# Fitting a nanobody to a Myb-like domain

A protein surface that mixes greasy side chains with acidic ones poses two problems at once. A binder has to cover the nonpolar parts, yet any carboxylate it buries needs a polar partner to replace the water it loses. This site, on a Myb-like domain-containing protein from Eurotiales, was such a surface: mostly helical, with leucine, isoleucine and methionine set among aspartates and glutamates.

The target sequence: MAHGRTWTLDQMIYLVVMKLASSYGWKRVAEAFRARFDSPATHKDVESKFNKDLKKSKIHQIVVDWMEAQIIPEDDPDGVCILLDALMMIGEIPLEDRLA

The starting binder, a 121-residue nanobody: EVQLVESGGGLVQPGGSLRLSCAASGRTDYIKDMGWFRQAPGKGRELVASIRWSSGNTYYPDSVEGRFTISRDNAKRMVYLQMNSLRAEDTAVYYCAAPARFADGSRNPYWGQGTQVTVSS

Backbone model:
């Protein structure tokens, strides 16, 4: 499901969260990703997806805005849903590893 | 369609406690997470707590950590916010929210109507 053809919204939000809000490097991000989504994705796959697509995405901007200034995109209902999912995923990161 | 109804707000003195409730009804099978938000007059909406149904994992911002507790009752489709050691700055309308992601691709948070919490001597 989550190799190089199709990435679900949950997978994309999780990658952004793990890259921005955790202290993990790409190998450990990939380990967490594989465990969470039962996915065969390698660290190369997740790094490529992030750098090619996610760094410039709406998901990325929403998480950055919240981490920097606790901005909630109130005029964007889809964006609010993305943020709620991201906050729950941040909460799953062990406190010693969490940057947010 | 999901409906969320908050209750339990009121007037309380500083240092007091309140317990807010959020009842979810309708097509609740697709709700995985719930959050409590608040909005004071003239301010933007602020997250105060969230919970993942499956794990019970929670998130709290620093402003309420140690004072507020979110919990759930899966059988009753209820989410609660226990608020202790209340301060004047906690005065706000409190909303519960649930992100919904349906097969038709629509993505909207469901919000309750809000319940007023006023902390004043």
């Amino acid at each position: 499901m989550a190799h190089g053809r199709t990435w679900t919204l949950d997978q994309m939000i999780y990658l952004v969260v793990m890259k921005l809000a955790s202290s993990y490097g790409w190998k450990r991000v990939a380990e967490a990703f594989r465990a969470r989504f039962d996915s065969p994705a390698t660290h190369k796959d997740v790094e490529s997806k992030f750098n090619k697509d996610l760094k410039k995405s709406k998901i990325h901007q929403i998480v950055v805005d919240w981490m920097e200034a606790q901005i909630i995109p109130e005029d964007d209902p889809d964006g609010v849903c993305i943020l709620l999912d991201a906050l729950m995923m941040i909460g799953e990161i062990p406190l010693e590893d969490r940057l947010a | 369609e999901v409906q969320l109804v908050e209750s339990g707000g009121g007037l309380v003195q500083p240092g007091g406690s309140l317990r807010l409730s959020c009842a979810a009804s309708g097509r609740t099978d697709y709700i995985k997470d719930m959050g409590w938000f608040r909005q004071a007059p003239g301010k933007g909406r602020e997250l105060v707590a969230s919970i993942r149904w499956s794990s019970g994992n929670t998130y709290y911002p620093d402003s309420v950590e140690g004072r507020f507790t979110i919990s759930r009752d899966n059988a009753k489709r209820m989410v609660y916010l226990q608020m202790n050691s209340l301060r004047a700055e906690d005065t706000a309308v409190y909303y519960c929210a649930a992100p919904a992601r349906f097969a038709d691709g629509s993505r909207n948070p469901y919000w309750g109507q809000g319940t007023q919490v006023t902390v004043s001597s």

All structures and outcomes here came from computation, and none was checked in the lab. Residues are numbered sequentially along each chain, not by an antibody scheme. Each round mutated the best design so far, called the parent.

## Round 1: Y59S and P109T

Against the target, Y59S with P109T made for a worse predicted binder. In the parent, Y59 in CDR2 lay against target W66 and I90, and P109 in CDR3 against target P77, V80 and C81. The variant could not be placed reliably and was dropped. Both mutations put small polar groups at nonpolar contacts, so either might have been responsible.

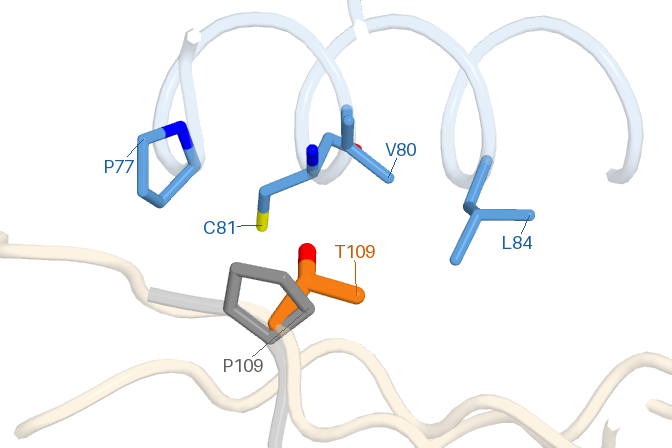
P109T near target P77, V80, C81 and L84, with the old side chain gray, the new one orange and target residues blue. These views use one predicted model apiece and draw its polar contacts as dashes; the text counts only contacts that most of the models share.

## Round 2: N108K

With N108K in CDR3, predicted binding improved. The asparagine had grazed target P77 and C81, and the lysine only grazed C81. The pose shifted: binder F37 traded target I72 for L87, and binder W111 reached target L84, while binder R45 lost its backbone hydrogen bond to target E74 and binder L47 left target L87. The lysine's own contacts did not explain the gain. N108K was carried forward.

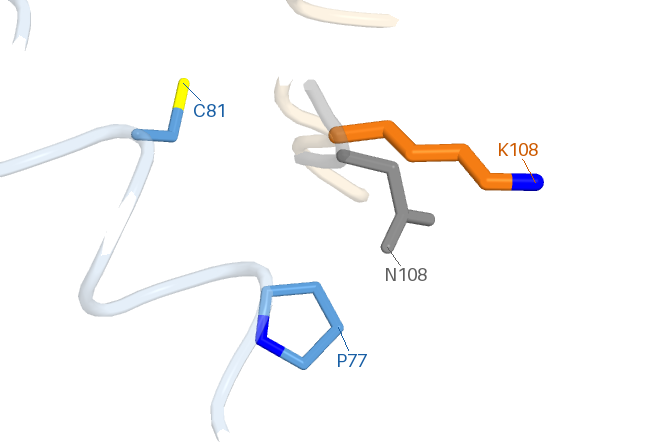
N108K beside target P77 and C81.

## Round 3: R101L

R101L in CDR3 gave what was likely a poorer binder than the parent. The arginine had formed a salt bridge with target D85, and with leucine there was no convincing pose. The acid probably needed a positive partner, which a hydrocarbon could not supply. R101 stayed.

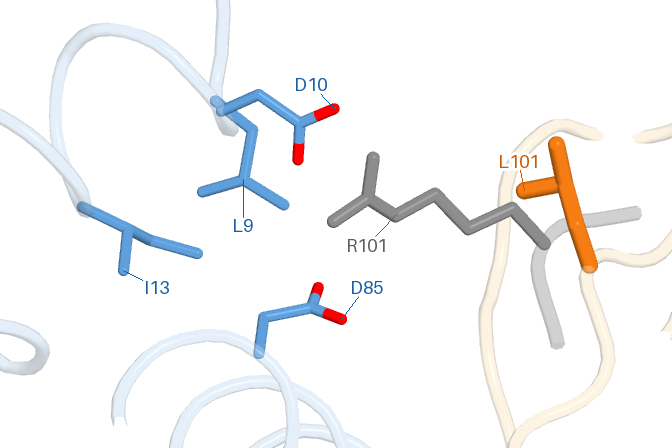
R101L with target L9, D10, I13 and D85.

## Round 4: D33N and Y59N

The D33N and Y59N variant was predicted to lower affinity. In this parent, D33 in CDR1 brushed target M88, and Y59 rested on target G91. The variant had no dependable pose and was set aside. A second small polar replacement for Y59 had fared badly, though again alongside another mutation.

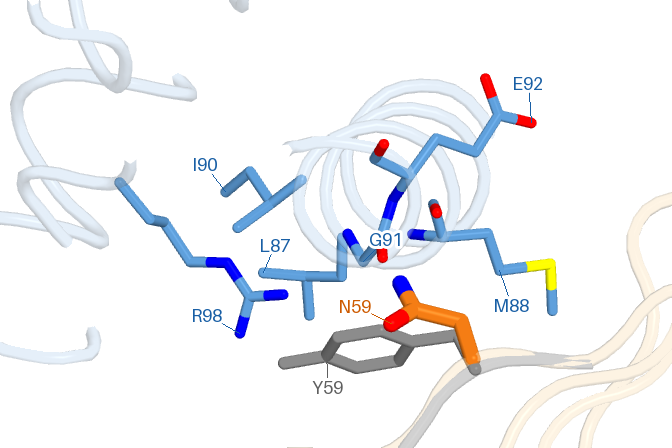
Y59N laid onto the earlier design's pose, near target L87, M88, I90 and G91.

## Round 5: N57I and P109L

Together, N57I and P109L made for a far better binder in the model. In CDR2, N57 had held no steady contact, whereas isoleucine settled on target G91. Leucine at 109 kept proline's contacts with target P77 and V80 and added C81.

The pose moved again. Binder F37 returned from target L87 to I72, and binder R45 regained target E74, while binder Y59 and W111 left target G91 and L84, respectively. Added nonpolar coverage plausibly helped, but the credit could not be divided between the mutations. Both entered the parent.

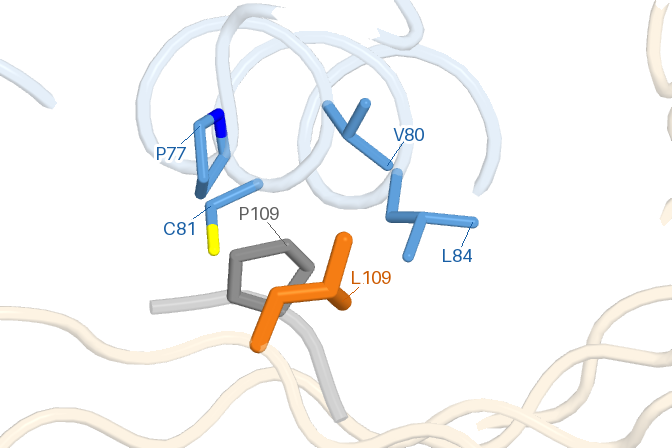
P109L against target P77, V80, C81 and L84.

## Round 6: S50F and R52L

With S50F and R52L in CDR2, predicted binding weakened sharply. S50 had lightly touched target L84, L87 and M88. R52, though close to the like-charged target R36, had paired with target D85 and leaned on M88. No reliable pose remained, perhaps because phenylalanine crowded the interface or because leucine gave up the salt bridge. Neither was kept.

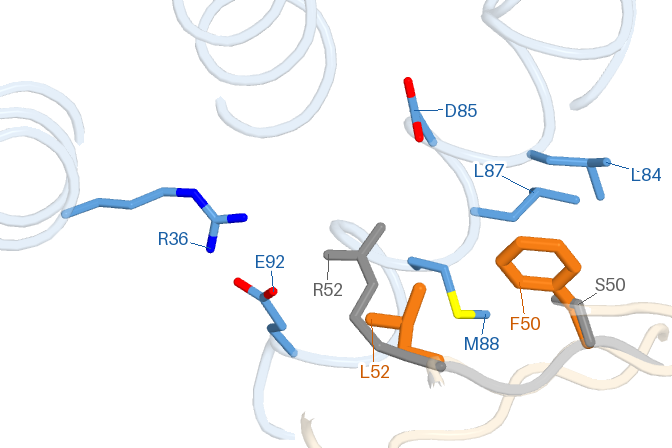
S50F and R52L laid onto the earlier design's pose, near target R36, L84, D85, L87 and M88.

## Round 7: I51F and R52L

I51F with R52L was likely a much poorer binder than the parent. I51 in CDR2 had only skimmed target M88, while R52 had engaged both D85 and M88. This variant also lacked a credible pose and was dropped. The shared R52L was the natural suspect, but each time it had come with a bulky new phenylalanine.

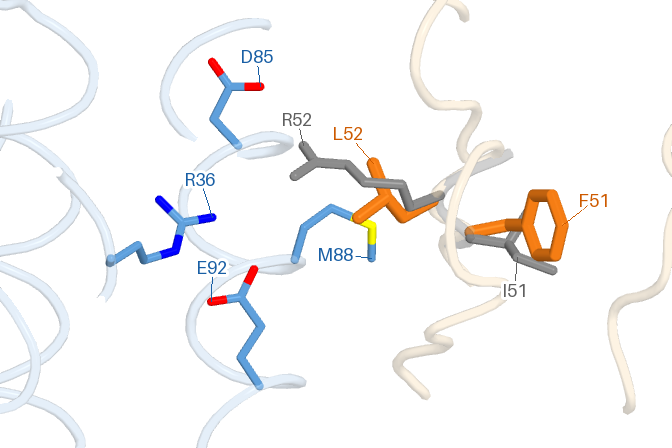
I51F and R52L with target R36, D85, M88 and E92.

## Round 8: P99H

P99H in CDR3 was predicted to roughly preserve affinity. Proline had touched target C81 and L84, and histidine kept only C81. Elsewhere, binder K32 gained a salt bridge to target D85 and binder D33 lost target M88. These changes may have offset each other, and the parent stood.

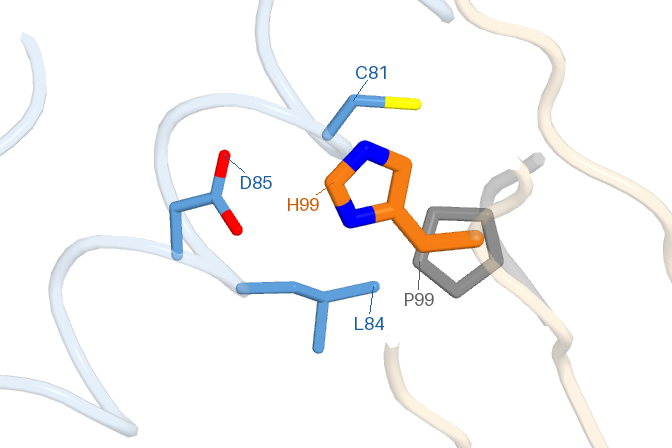
P99H near target C81, L84 and D85.

## Round 9: R101D and R107K

R101D and R107K in CDR3 made for a worse predicted binder. R101 had bridged target D10 and D85, but aspartate held no steady contact. R107 had paired with target D78 and lain against L9 and C81, whereas lysine merely brushed L9. A new salt bridge from binder K32 to target D85 apparently did not compensate. The result fit a need for positive charge at 101, although the cost of R107K was not isolated. Both arginines stayed.

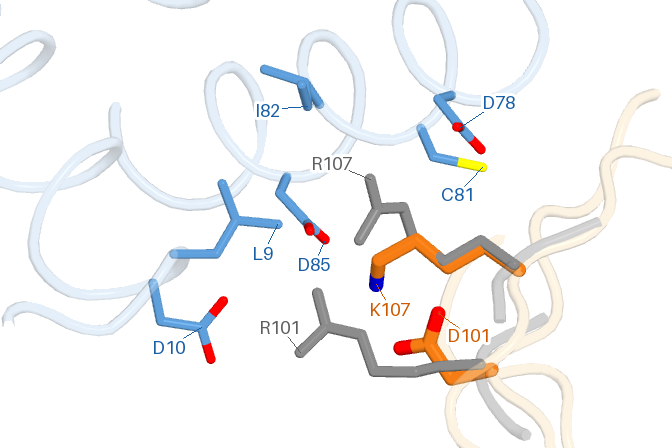
R101D and R107K with target L9, D10, D78, C81 and D85.

## Round 10: D33P

With D33P, modelled binding weakened greatly. The aspartate had rested on target M88, close to the like-charged D85, so removing its charge might have seemed helpful. Yet the variant could not be placed with confidence and was discarded. Proline restricts the backbone and lacks an amide hydrogen, which may have disturbed CDR1.

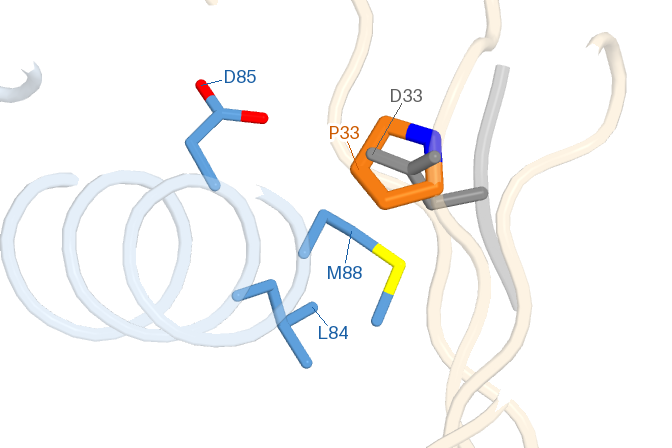
D33P beside target L84, D85 and M88.

## Round 11: I51T

I51T was likely a better binder than the parent. Threonine, smaller and more polar, skimmed target M88 just as isoleucine had, and binder D33 lost its contact with that methionine. The contacts offered no clear reason for the improvement. I51T joined the parent.

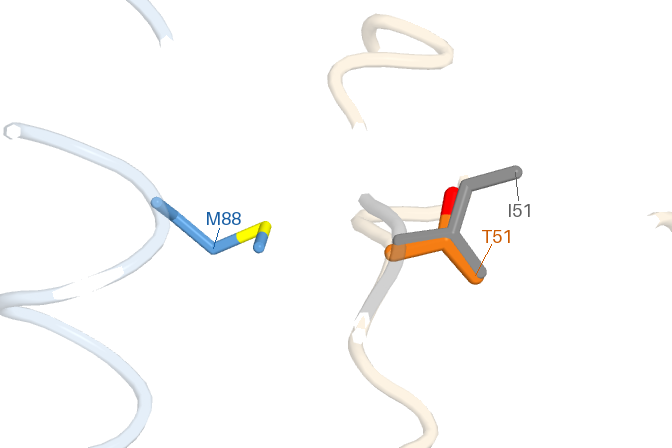
I51T near target M88.

## Round 12: D33P and P99H

The D33P and P99H variant was predicted to lower affinity substantially. Where D33 had sat near target D85, proline touched target L84. H99 kept target C81, lost L84 and hydrogen-bonded to D85, while binder R52 moved its salt bridge from target D85 to E92. Since P99H alone had been about neutral in an earlier parent, D33P was the likelier cause. The pair was dropped.

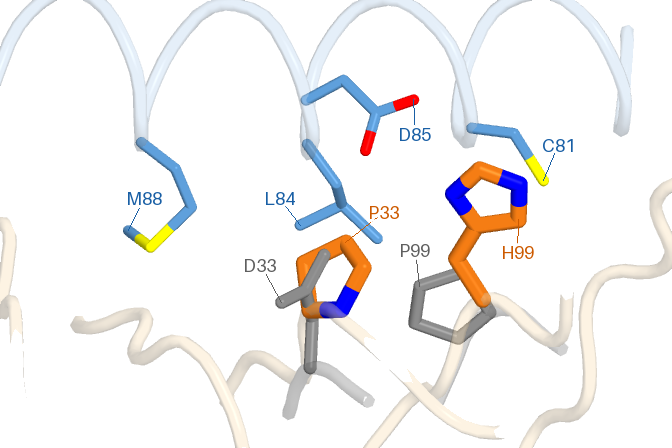
D33P and P99H with target C81, L84, D85 and M88.

## Round 13: D33P

D33P alone, now in the parent carrying T51, made for a far worse predicted binder. It removed the acid near target D85 but again left no trustworthy pose. D33 had already lost target M88 in this parent, so the penalty more plausibly lay in the backbone. D33 stayed.

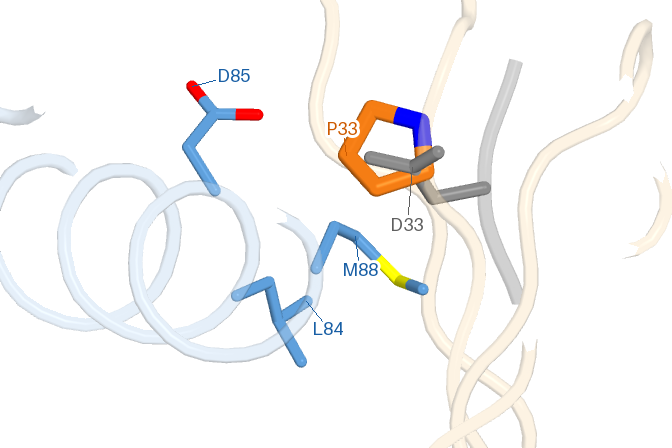
D33P near target L84, D85 and M88.

## Round 14: K108S

With K108S, predicted binding held steady. Both side chains just grazed target C81, suggesting that lysine's charge was not essential in this parent. K108 was retained.

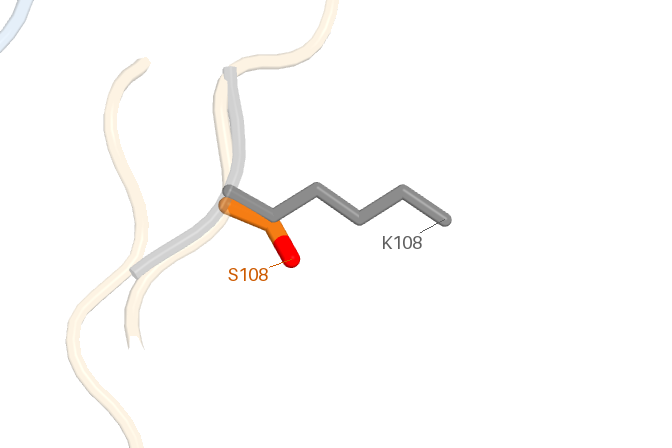
K108S, with no target residue close enough to be drawn.

## Round 15: Y59F

Y59F was likely on par with the parent. Tyrosine had by now settled against target W66, L87 and I90, and phenylalanine kept those contacts. The ring therefore seemed to matter more than the hydroxyl. Y59 remained.

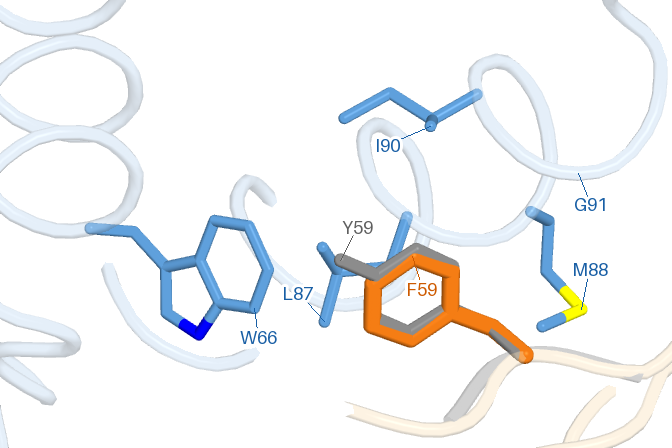
Y59F with target W66, L87, M88, I90 and G91.

## Round 16: T58L

T58L in CDR2 was predicted to cut affinity heavily. Threonine had lightly touched target M88 and G91, and leucine touched only G91. So small a change in contacts did not explain the loss, though a beta-branched residue may have supported the strand carrying binder I57 and Y59. T58 stayed.

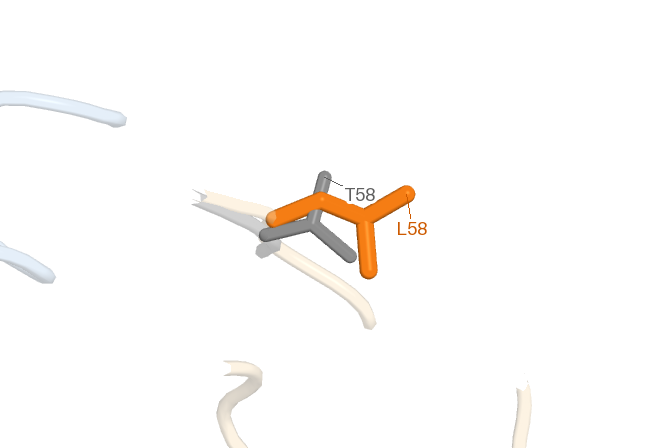
T58L, with no target residue near enough to be shown.

## Round 17: A100L

A100L in CDR3 left predicted binding about unchanged. Neither residue made steady contact with the target, so the extra bulk presumably had nothing to cover. It was not adopted.

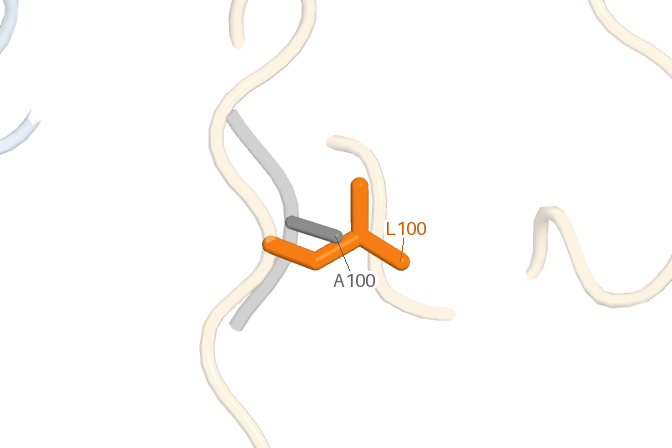
A100L, with no target residue within drawing range.

## What this target wants

The best design carried I51T, N57I, N108K and P109L. It was predicted to bind far better than the starting nanobody, with moderate confidence in the modelled interface.

Its sequence: EVQLVESGGGLVQPGGSLRLSCAASGRTDYIKDMGWFRQAPGKGRELVASTRWSSGITYYPDSVEGRFTISRDNAKRMVYLQMNSLRAEDTAVYYCAAPARFADGSRKLYWGQGTQVTVSS

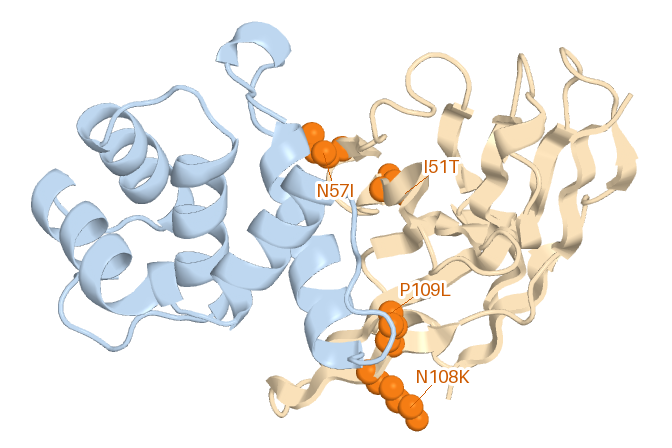
The final complex, with the target pale blue, the binder pale orange and side chains that differ from the start as orange spheres.

The predictions favored positive partners for the target's acids. Binder R101 paired with target D10 and D85, binder R52 with D85, and binder R107 with D78. Only R101 was tested alone, but every variant that replaced one of these arginines fared worse.

They also favored nonpolar coverage: an aromatic ring at binder 59 against target W66, L87 and I90, and, as a pair, binder I57 on target G91 and E92 with binder L109 on target P77, V80 and C81. In the binder's framework, F37 covered target I72 and L84, L47 met target L87, P61 met target W66, and R45 held target E74, though none was mutated.

Threonine was preferred to isoleucine at binder 51, while positions 99, 100 and 108 showed some latitude. The predictions argued against proline at 33, leucine at 58 and loss of the positive charge at 101. Less certainly, because they came only in paired mutations, small polar residues at 59 and phenylalanine at 50 or 51 also looked best avoided.